# Fitting a nanobody to a Chloroflexota acyl-CoA thioesterase

A surface that mixes hydrophobic side chains with positive charges poses a double problem. A binder must cover the nonpolar parts while offering partners to any charged or polar groups that it takes away from water. The target here, an acyl-CoA thioesterase from Chloroflexota, presents such a surface across several strands and their adjoining loops. All structures and binding outcomes described here are computed, not measured.

Target sequence: MPLPEGFRHETPISVRFADIDIMGHVNHAKYLTYMEQARIHYVQQVCSWQGNWDTLGLILAHVEVDYMLPVIFGDAVTVYTRCVRLGTKSFDLEYVMFRQHMSAAPEAVARAKTVMVAYDYQKRVSAPVPDSWRHAILEYEPELAQE

Starting nanobody sequence: QVQLVESGGGLVQAGGSLRLSCAASGNNAIINDYGWYRQTPGSQRELVATIILVPGSTAGNTNYVDSVKGRFTISGDNAKNTVYLQMSSLKPEDTAVYYCNLITFDVEDEEDKSYWGQGTQVTVSS

Folding the sequences together gives this model.
Amino acid sequence: MPLPEGFRHETPISVRFADIDIMGHVNHAKYLTYMEQARIHYVQQVCSWQGNWDTLGLILAHVEVDYMLPVIFGDAVTVYTRCVRLGTKSFDLEYVMFRQHMSAAPEAVARAKTVMVAYDYQKRVSAPVPDSWRHAILEYEPELAQE
Amino acid sequence: QVQLVESGGGLVQAGGSLRLSCAASGNNAIINDYGWYRQTPGSQRELVATIILVPGSTAGNTNYVDSVKGRFTISGDNAKNTVYLQMSSLKPEDTAVYYCNLITFDVEDEEDKSYWGQGTQVTVSS
Repeated sequence: MPLPEGFRHETPISVRFADIDIMGHVNHAKYLTYMEQARIHYVQQVCSWQGNWDTLGLILAHVEVDYMLPVIFGDAVTVYTRCVRLGTKSFDLEYVMFRQHMSAAPEAVARAKTVMVAYDYQKRVSAPVPDSWRHAILEYEPELAQE
Repeated sequence: QVQLVESGGGLVQAGGSLRLSCAASGNNAIINDYGWYRQTPGSQRELVATIILVPGSTAGNTNYVDSVKGRFTISGDNAKNTVYLQMSSLKPEDTAVYYCNLITFDVEDEEDKSYWGQGTQVTVSS
């Protein structure tokens, strides 16, 4: 299936049986967990983040989610992620989560936006988004560079 | 206006325990980095422990100075806008005024702000 317009980063998600509530649906709180996995995957691949928290911390400061359709066990789930704003000390990520049930066409099940704040845990202060991250994101996200 | 009020200090025998509380009022920030500091006369304030509280989480990101690791525990109660310092196995060198600090970050203007309480005395006798 073609990517959602404006997205190019994708993260496949393994839906676990433990994610399913008594109604047979993935608990809505787990949608945020899937998006967290996609966020980490994005910064590892786009920003070459090595998992070293000594260099840069990221704090989730705000979340908006639109829940559109349920996810059930056996669905193939993919999260698409893009950066839509770069500030000095923060940036926004946007997410679209898709399901594919059996042979049906993939469907969007949620859309979200998160505000991420760069933070120096040792100095206890917000920190600039590193120049290397800024450069990498602007190269990866041509729509963002067209200010 | 953000205000921090410490409580729970007092006199205790070496080896004893105390629980300090820091209650915050007037704070609407989403990112809250709390710290406990201590100070003896003639010295600068020393960081003791920190916790960063994230809304909707039952656990915070904590850090401790080496001299208190294993003896002190910092925790938070988001429902009460309160953080605690559980102090155990207290030693005379833990005697100090203990201060609560709060650092907040405003995403809109990208500005950090720092607030301090008035302090609470802890005295550990031998």

Residues are numbered sequentially along each chain, without an antibody numbering scheme. Each mutant is made from, and compared with, the best design so far, called the parent.

## Y34F and V54T

Combining Y34F in CDR1 with V54T in CDR2 leaves predicted binding about the same. Residue 34 only grazes target R124, with or without its hydroxyl. V54 brushes target L60, and the similarly shaped threonine brushes I59 and L60. Both positions seem too peripheral for these changes to matter, and the parent stays.

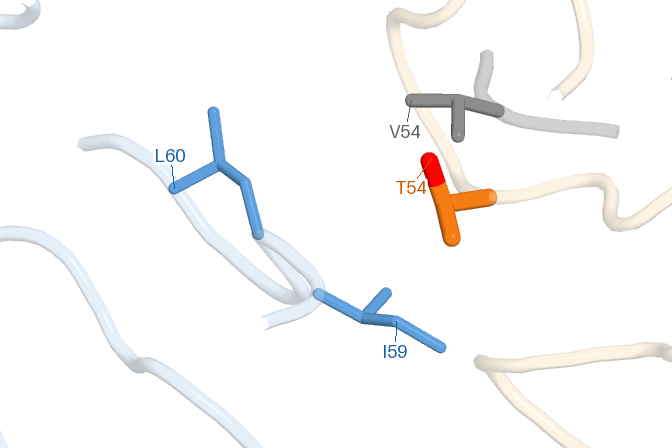
V54T beside target I59 and L60, with the old side chain in gray, the new one in orange and target residues in blue. The close-ups each come from a single predicted structure, whose polar contacts are dashed; the description keeps to bonds found in a majority of the models.

## P55R

The CDR2 mutant P55R is predicted to bind more tightly and becomes the parent. Neither proline nor arginine touches the target consistently, but the neighboring binder residue V54 now rests against target A61. Removing proline's backbone constraint may let the loop settle differently, although the contacts do not establish the cause.

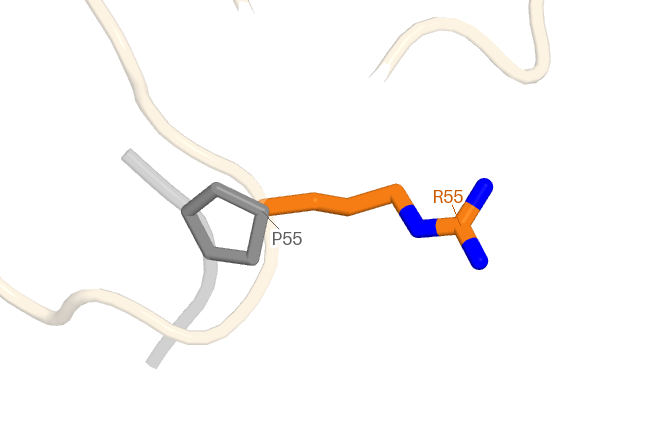
P55R, with the old binder laid onto the new pose and no target residue close enough to draw.

## I52W and N101W

With I52W in CDR2 and N101W in CDR3, the predicted effect is strongly negative, and neither change is kept. In the parent, I52 lies against target I59, Y119 and Y121, while N101 hydrogen-bonds to target R124. The mutant cannot be placed reliably on the target. The bulky indole rings may not fit, but either one could be responsible.

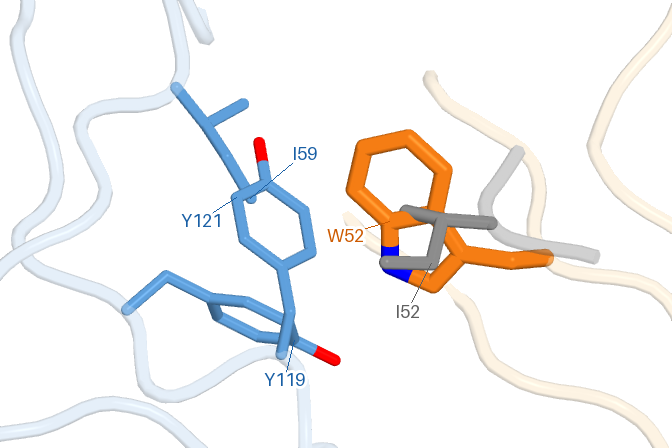
I52W with target I59, Y119 and Y121.

## I30V and V54T

Pairing I30V in CDR1 with V54T in CDR2 makes no clear difference to the prediction. V30 sits more firmly against target A61 than I30 does, whereas T54 trades valine's packing against A61 for glancing contacts with target I59, L60 and A61. The small shifts may offset each other, and the parent is retained.

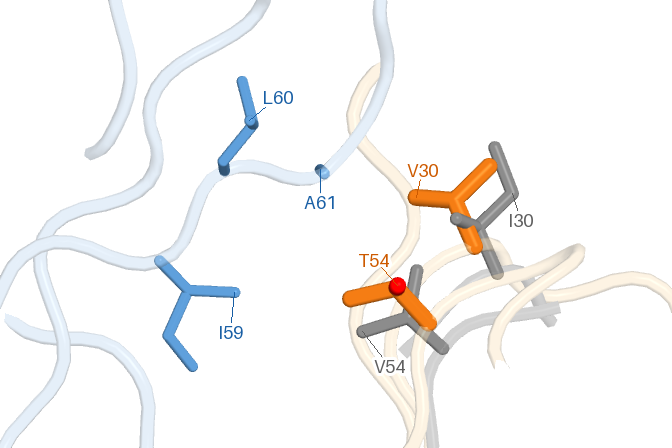
V54T and I30V near target I59, L60 and A61.

## D112L

The CDR3 mutant D112L comes out far behind in the prediction and is discarded. The parent's aspartate forms a salt bridge with target K89 and hydrogen-bonds to both the backbone and side chain of target S126. Leucine preserves the packing against target V125 and S126 but can make none of these polar bonds, which probably explains the loss. Binder V54 also leaves target A61.

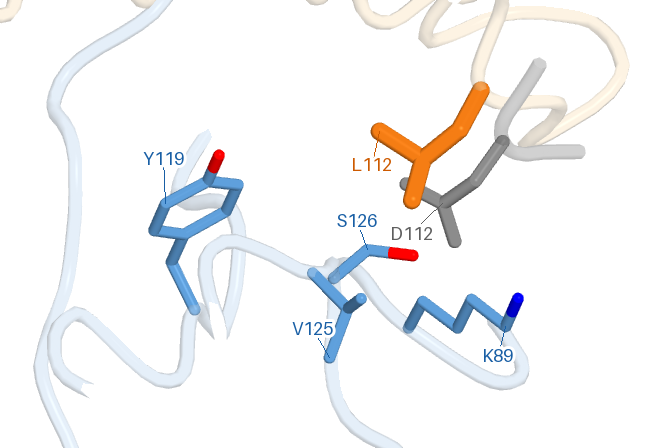
D112L with target K89, Y119, V125 and S126.

## T50D and V107L

The modelled interface holds roughly level with T50D in CDR2 and V107L in CDR3, so the parent stays. Aspartate lies against target R124 as threonine does, without forming the salt bridge its charge might suggest. Leucine takes over valine's contact with target V115. Elsewhere, binder N61 gains packing against target Y121, while binder I31 and D33 lose theirs against target A61 and Y119, respectively.

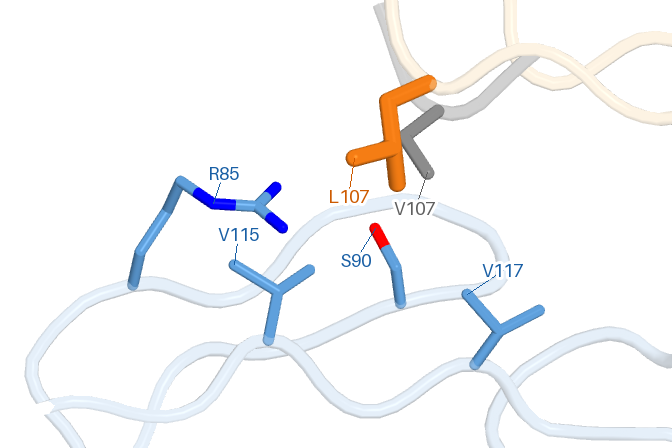
V107L with target R85, S90, V115 and V117.

## D33E

D33E, in CDR1, is predicted to bind much more weakly and is dropped. D33 hydrogen-bonds to target Y119 and engages target R124 through both a salt bridge and a backbone hydrogen bond. Glutamate keeps the bond to Y119 and still touches R124, but loses those polar links to the arginine. Binder N101 and I103 also lose their hold on R124, and D112 slips off target V125. Since the charge is unchanged, the extra methylene seems to upset a closely spaced network.

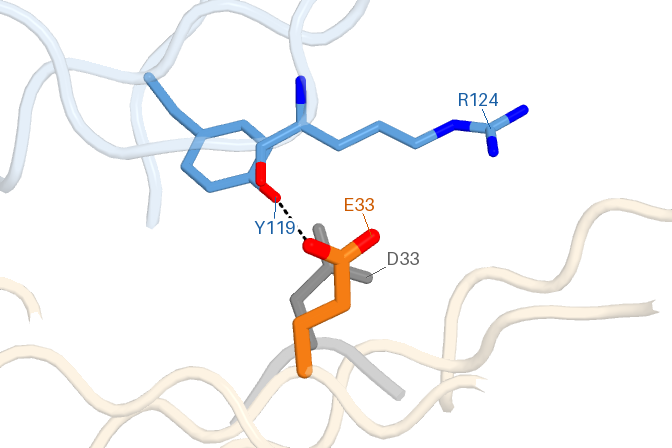
D33E with target Y119 and R124.

## E110K

The modelled interface deteriorates sharply with E110K in CDR3, and the parent stays. E110 nestles against the target's G87–K89 loop, hydrogen-bonding to the backbone of T88, K89 and S90 and to the S90 side chain. Lysine abandons these contacts and lies against target R85, where the like charges presumably repel. Binder F105 and D112 also lose their interactions with target K89.

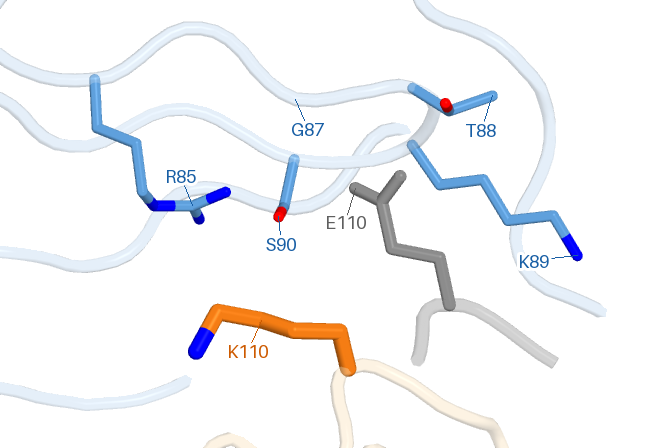
E110K with target R85, G87, T88, K89 and S90.

## T50H and F105Y

For T50H in CDR2 together with F105Y in CDR3, the predicted effect is large and negative, so both are set aside. Histidine still touches target R124, and tyrosine keeps phenylalanine's contacts with target K89, V117 and S126. However, binder E110 loses its packing against K89 and its hydrogen bonds to target S90. The added bulk may displace CDR3, though neither change can be singled out.

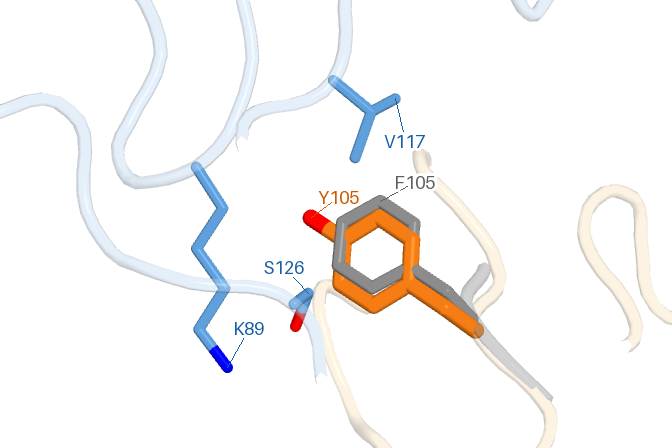
F105Y with target K89, V117 and S126.

## D33R

Reversing the charge in CDR1 with D33R gives a mutant that comes out behind in the prediction and is not kept. Arginine only skims target Y119 and R124, making none of aspartate's polar bonds. Binder Y37 loses its hydrogen bond to R124, and binder I31 and V54 leave target A61. New contacts, from binder T50 and I52 to R124 and from binder N61 to target Y121, apparently fail to compensate. A long, positive side chain seems a poor partner for the target's arginine.

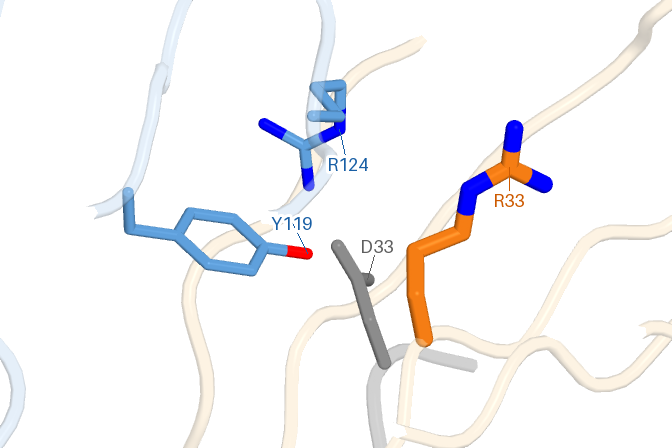
D33R with target Y119 and R124.

## E110R

E110R, in CDR3, is predicted to bind more weakly, leaving the parent in place. Like lysine, arginine gives up glutamate's hydrogen bonds and approaches the positive target R85. It also touches target V115 and forms a salt bridge with target D92, while binder E111 pairs with target K89. These gains may explain why the penalty is smaller than for lysine, although binder I31, V54 and F105 all lose some packing.

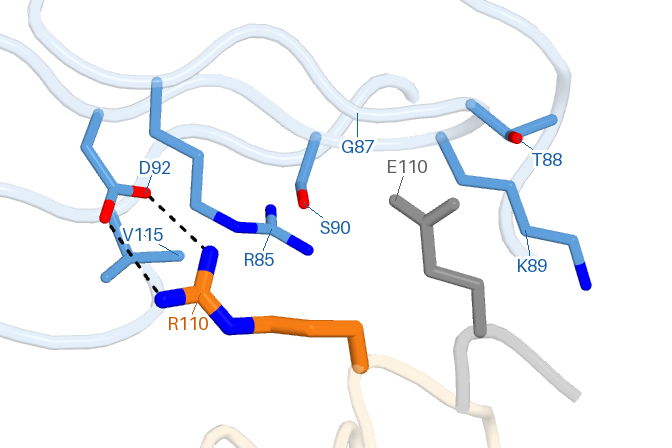
E110R with target R85, G87, T88, K89, S90, D92 and V115.

## N101A and E110Q

The double CDR3 mutant N101A with E110Q falls far behind in the prediction and is discarded. Alanine cannot make asparagine's hydrogen bond to target R124, and glutamine removes the negative charge beside the target's G87–K89 loop. No dependable binding arrangement emerges, so the loss cannot be assigned to either change.

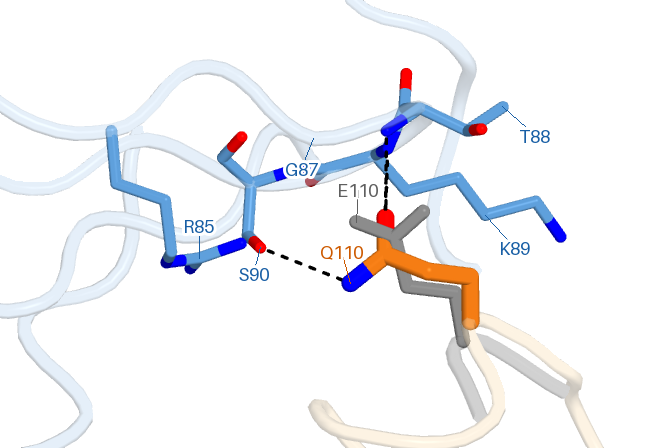
E110Q with target R85, G87, T88, K89 and S90.

## E110D

Shortening the same CDR3 acid with E110D has an essentially neutral predicted effect, and the parent keeps its glutamate. Aspartate makes only light contact with target T88 and K89 and lacks glutamate's hydrogen bonds. Set beside the lysine and arginine mutants, this suggests that charge matters more here than those particular bonds.

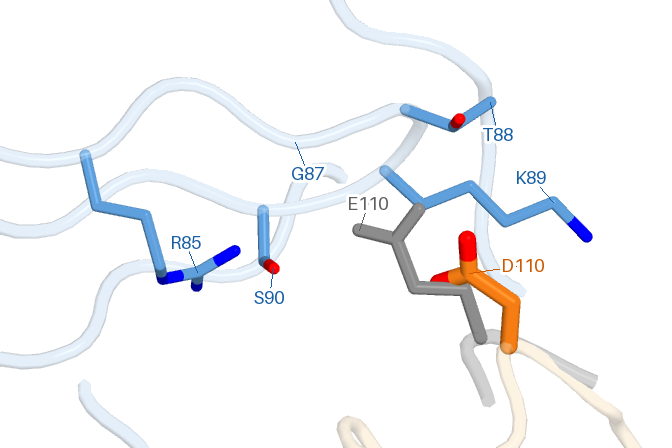
E110D with target R85, G87, T88, K89 and S90.

## I31L and I52M

With I31L in CDR1 and I52M in CDR2, the mutant comes out level in the prediction and is not carried forward. Leucine keeps isoleucine's contacts with target I59 and V117 but loses A61. Methionine covers target I59, Y119 and Y121 as I52 does. This largely nonpolar patch appears to accept different hydrophobic shapes of similar size.

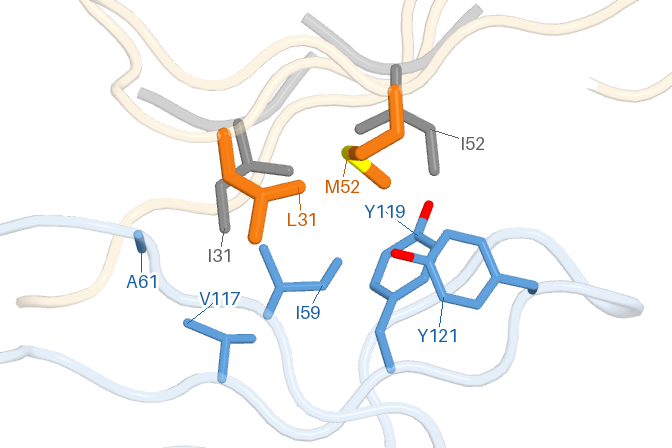
I31L and I52M with target I59, A61, V117, Y119 and Y121.

## I52T

The CDR2 mutant I52T is predicted to bind about as tightly as the parent, which stays. The smaller, more polar threonine gives up target I59 and Y119 but still meets Y121. Binder N61 now also rests against Y121, perhaps making up for the lost packing.

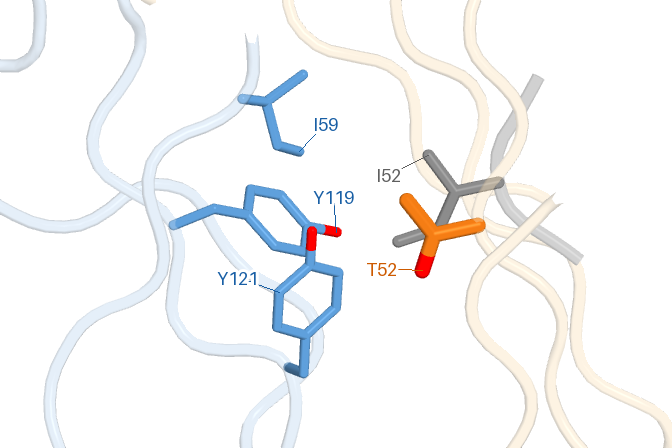
I52T with target I59, Y119 and Y121.

## D33N and V107I

The modelled interface improves with D33N in CDR1 and V107I in CDR3, and both changes are kept. Asparagine gives up the salt bridge to target R124 and the packing against target Y119, but hydrogen-bonds to both residues and preserves the backbone bond to R124. Unlike glutamate or arginine, it matches aspartate's length, which may keep the network intact. Isoleucine maintains valine's contact with target V115, and binder I103 gains a contact with target V125. Neither change is tested alone, so the credit belongs to the pair.

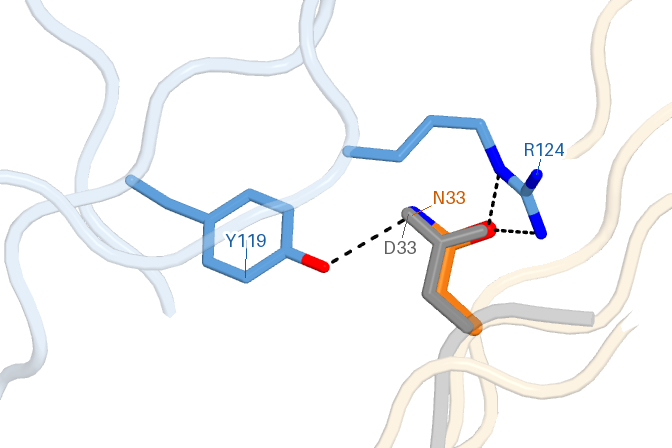
D33N with target Y119 and R124.

## The design with D33N, P55R and V107I

The best design carries D33N, P55R and V107I. It is predicted to bind much more tightly than the starting nanobody, and its interface is modelled with confidence.

Final nanobody sequence: QVQLVESGGGLVQAGGSLRLSCAASGNNAIINNYGWYRQTPGSQRELVATIILVRGSTAGNTNYVDSVKGRFTISGDNAKNTVYLQMSSLKPEDTAVYYCNLITFDIEDEEDKSYWGQGTQVTVSS

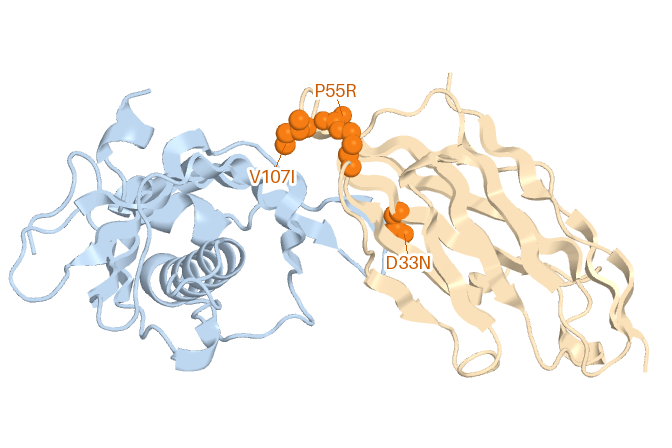
The whole final complex, with the target in pale blue, the binder in pale orange and side chains that differ from the start as orange spheres.

## What the predictions favor at this site

Around target R124 and Y119, the predictions favor a short hydrogen-bonding side chain at binder position 33, either asparagine or aspartate, supported by binder Y37 and N101. Near target K89 they favor acids: aspartate at binder position 112, which also bonds to target S126, and glutamate or aspartate at 110.

Binder positions 30, 31, 52 and 107 cover the nonpolar surface formed by target I59, A61, V115, V117 and Y121, alongside binder F105. Medium-sized hydrophobic side chains suit these four positions in the models, and 52 also tolerates threonine. Arginine is favored over proline at binder position 55, apparently through an indirect effect.

The predictions argue against a longer side chain at 33, a positive charge at 110 and a hydrophobic replacement for the acid at 112. They also disfavor the pairs I52W with N101W, T50H with F105Y, and N101A with E110Q, without showing which member of each is responsible.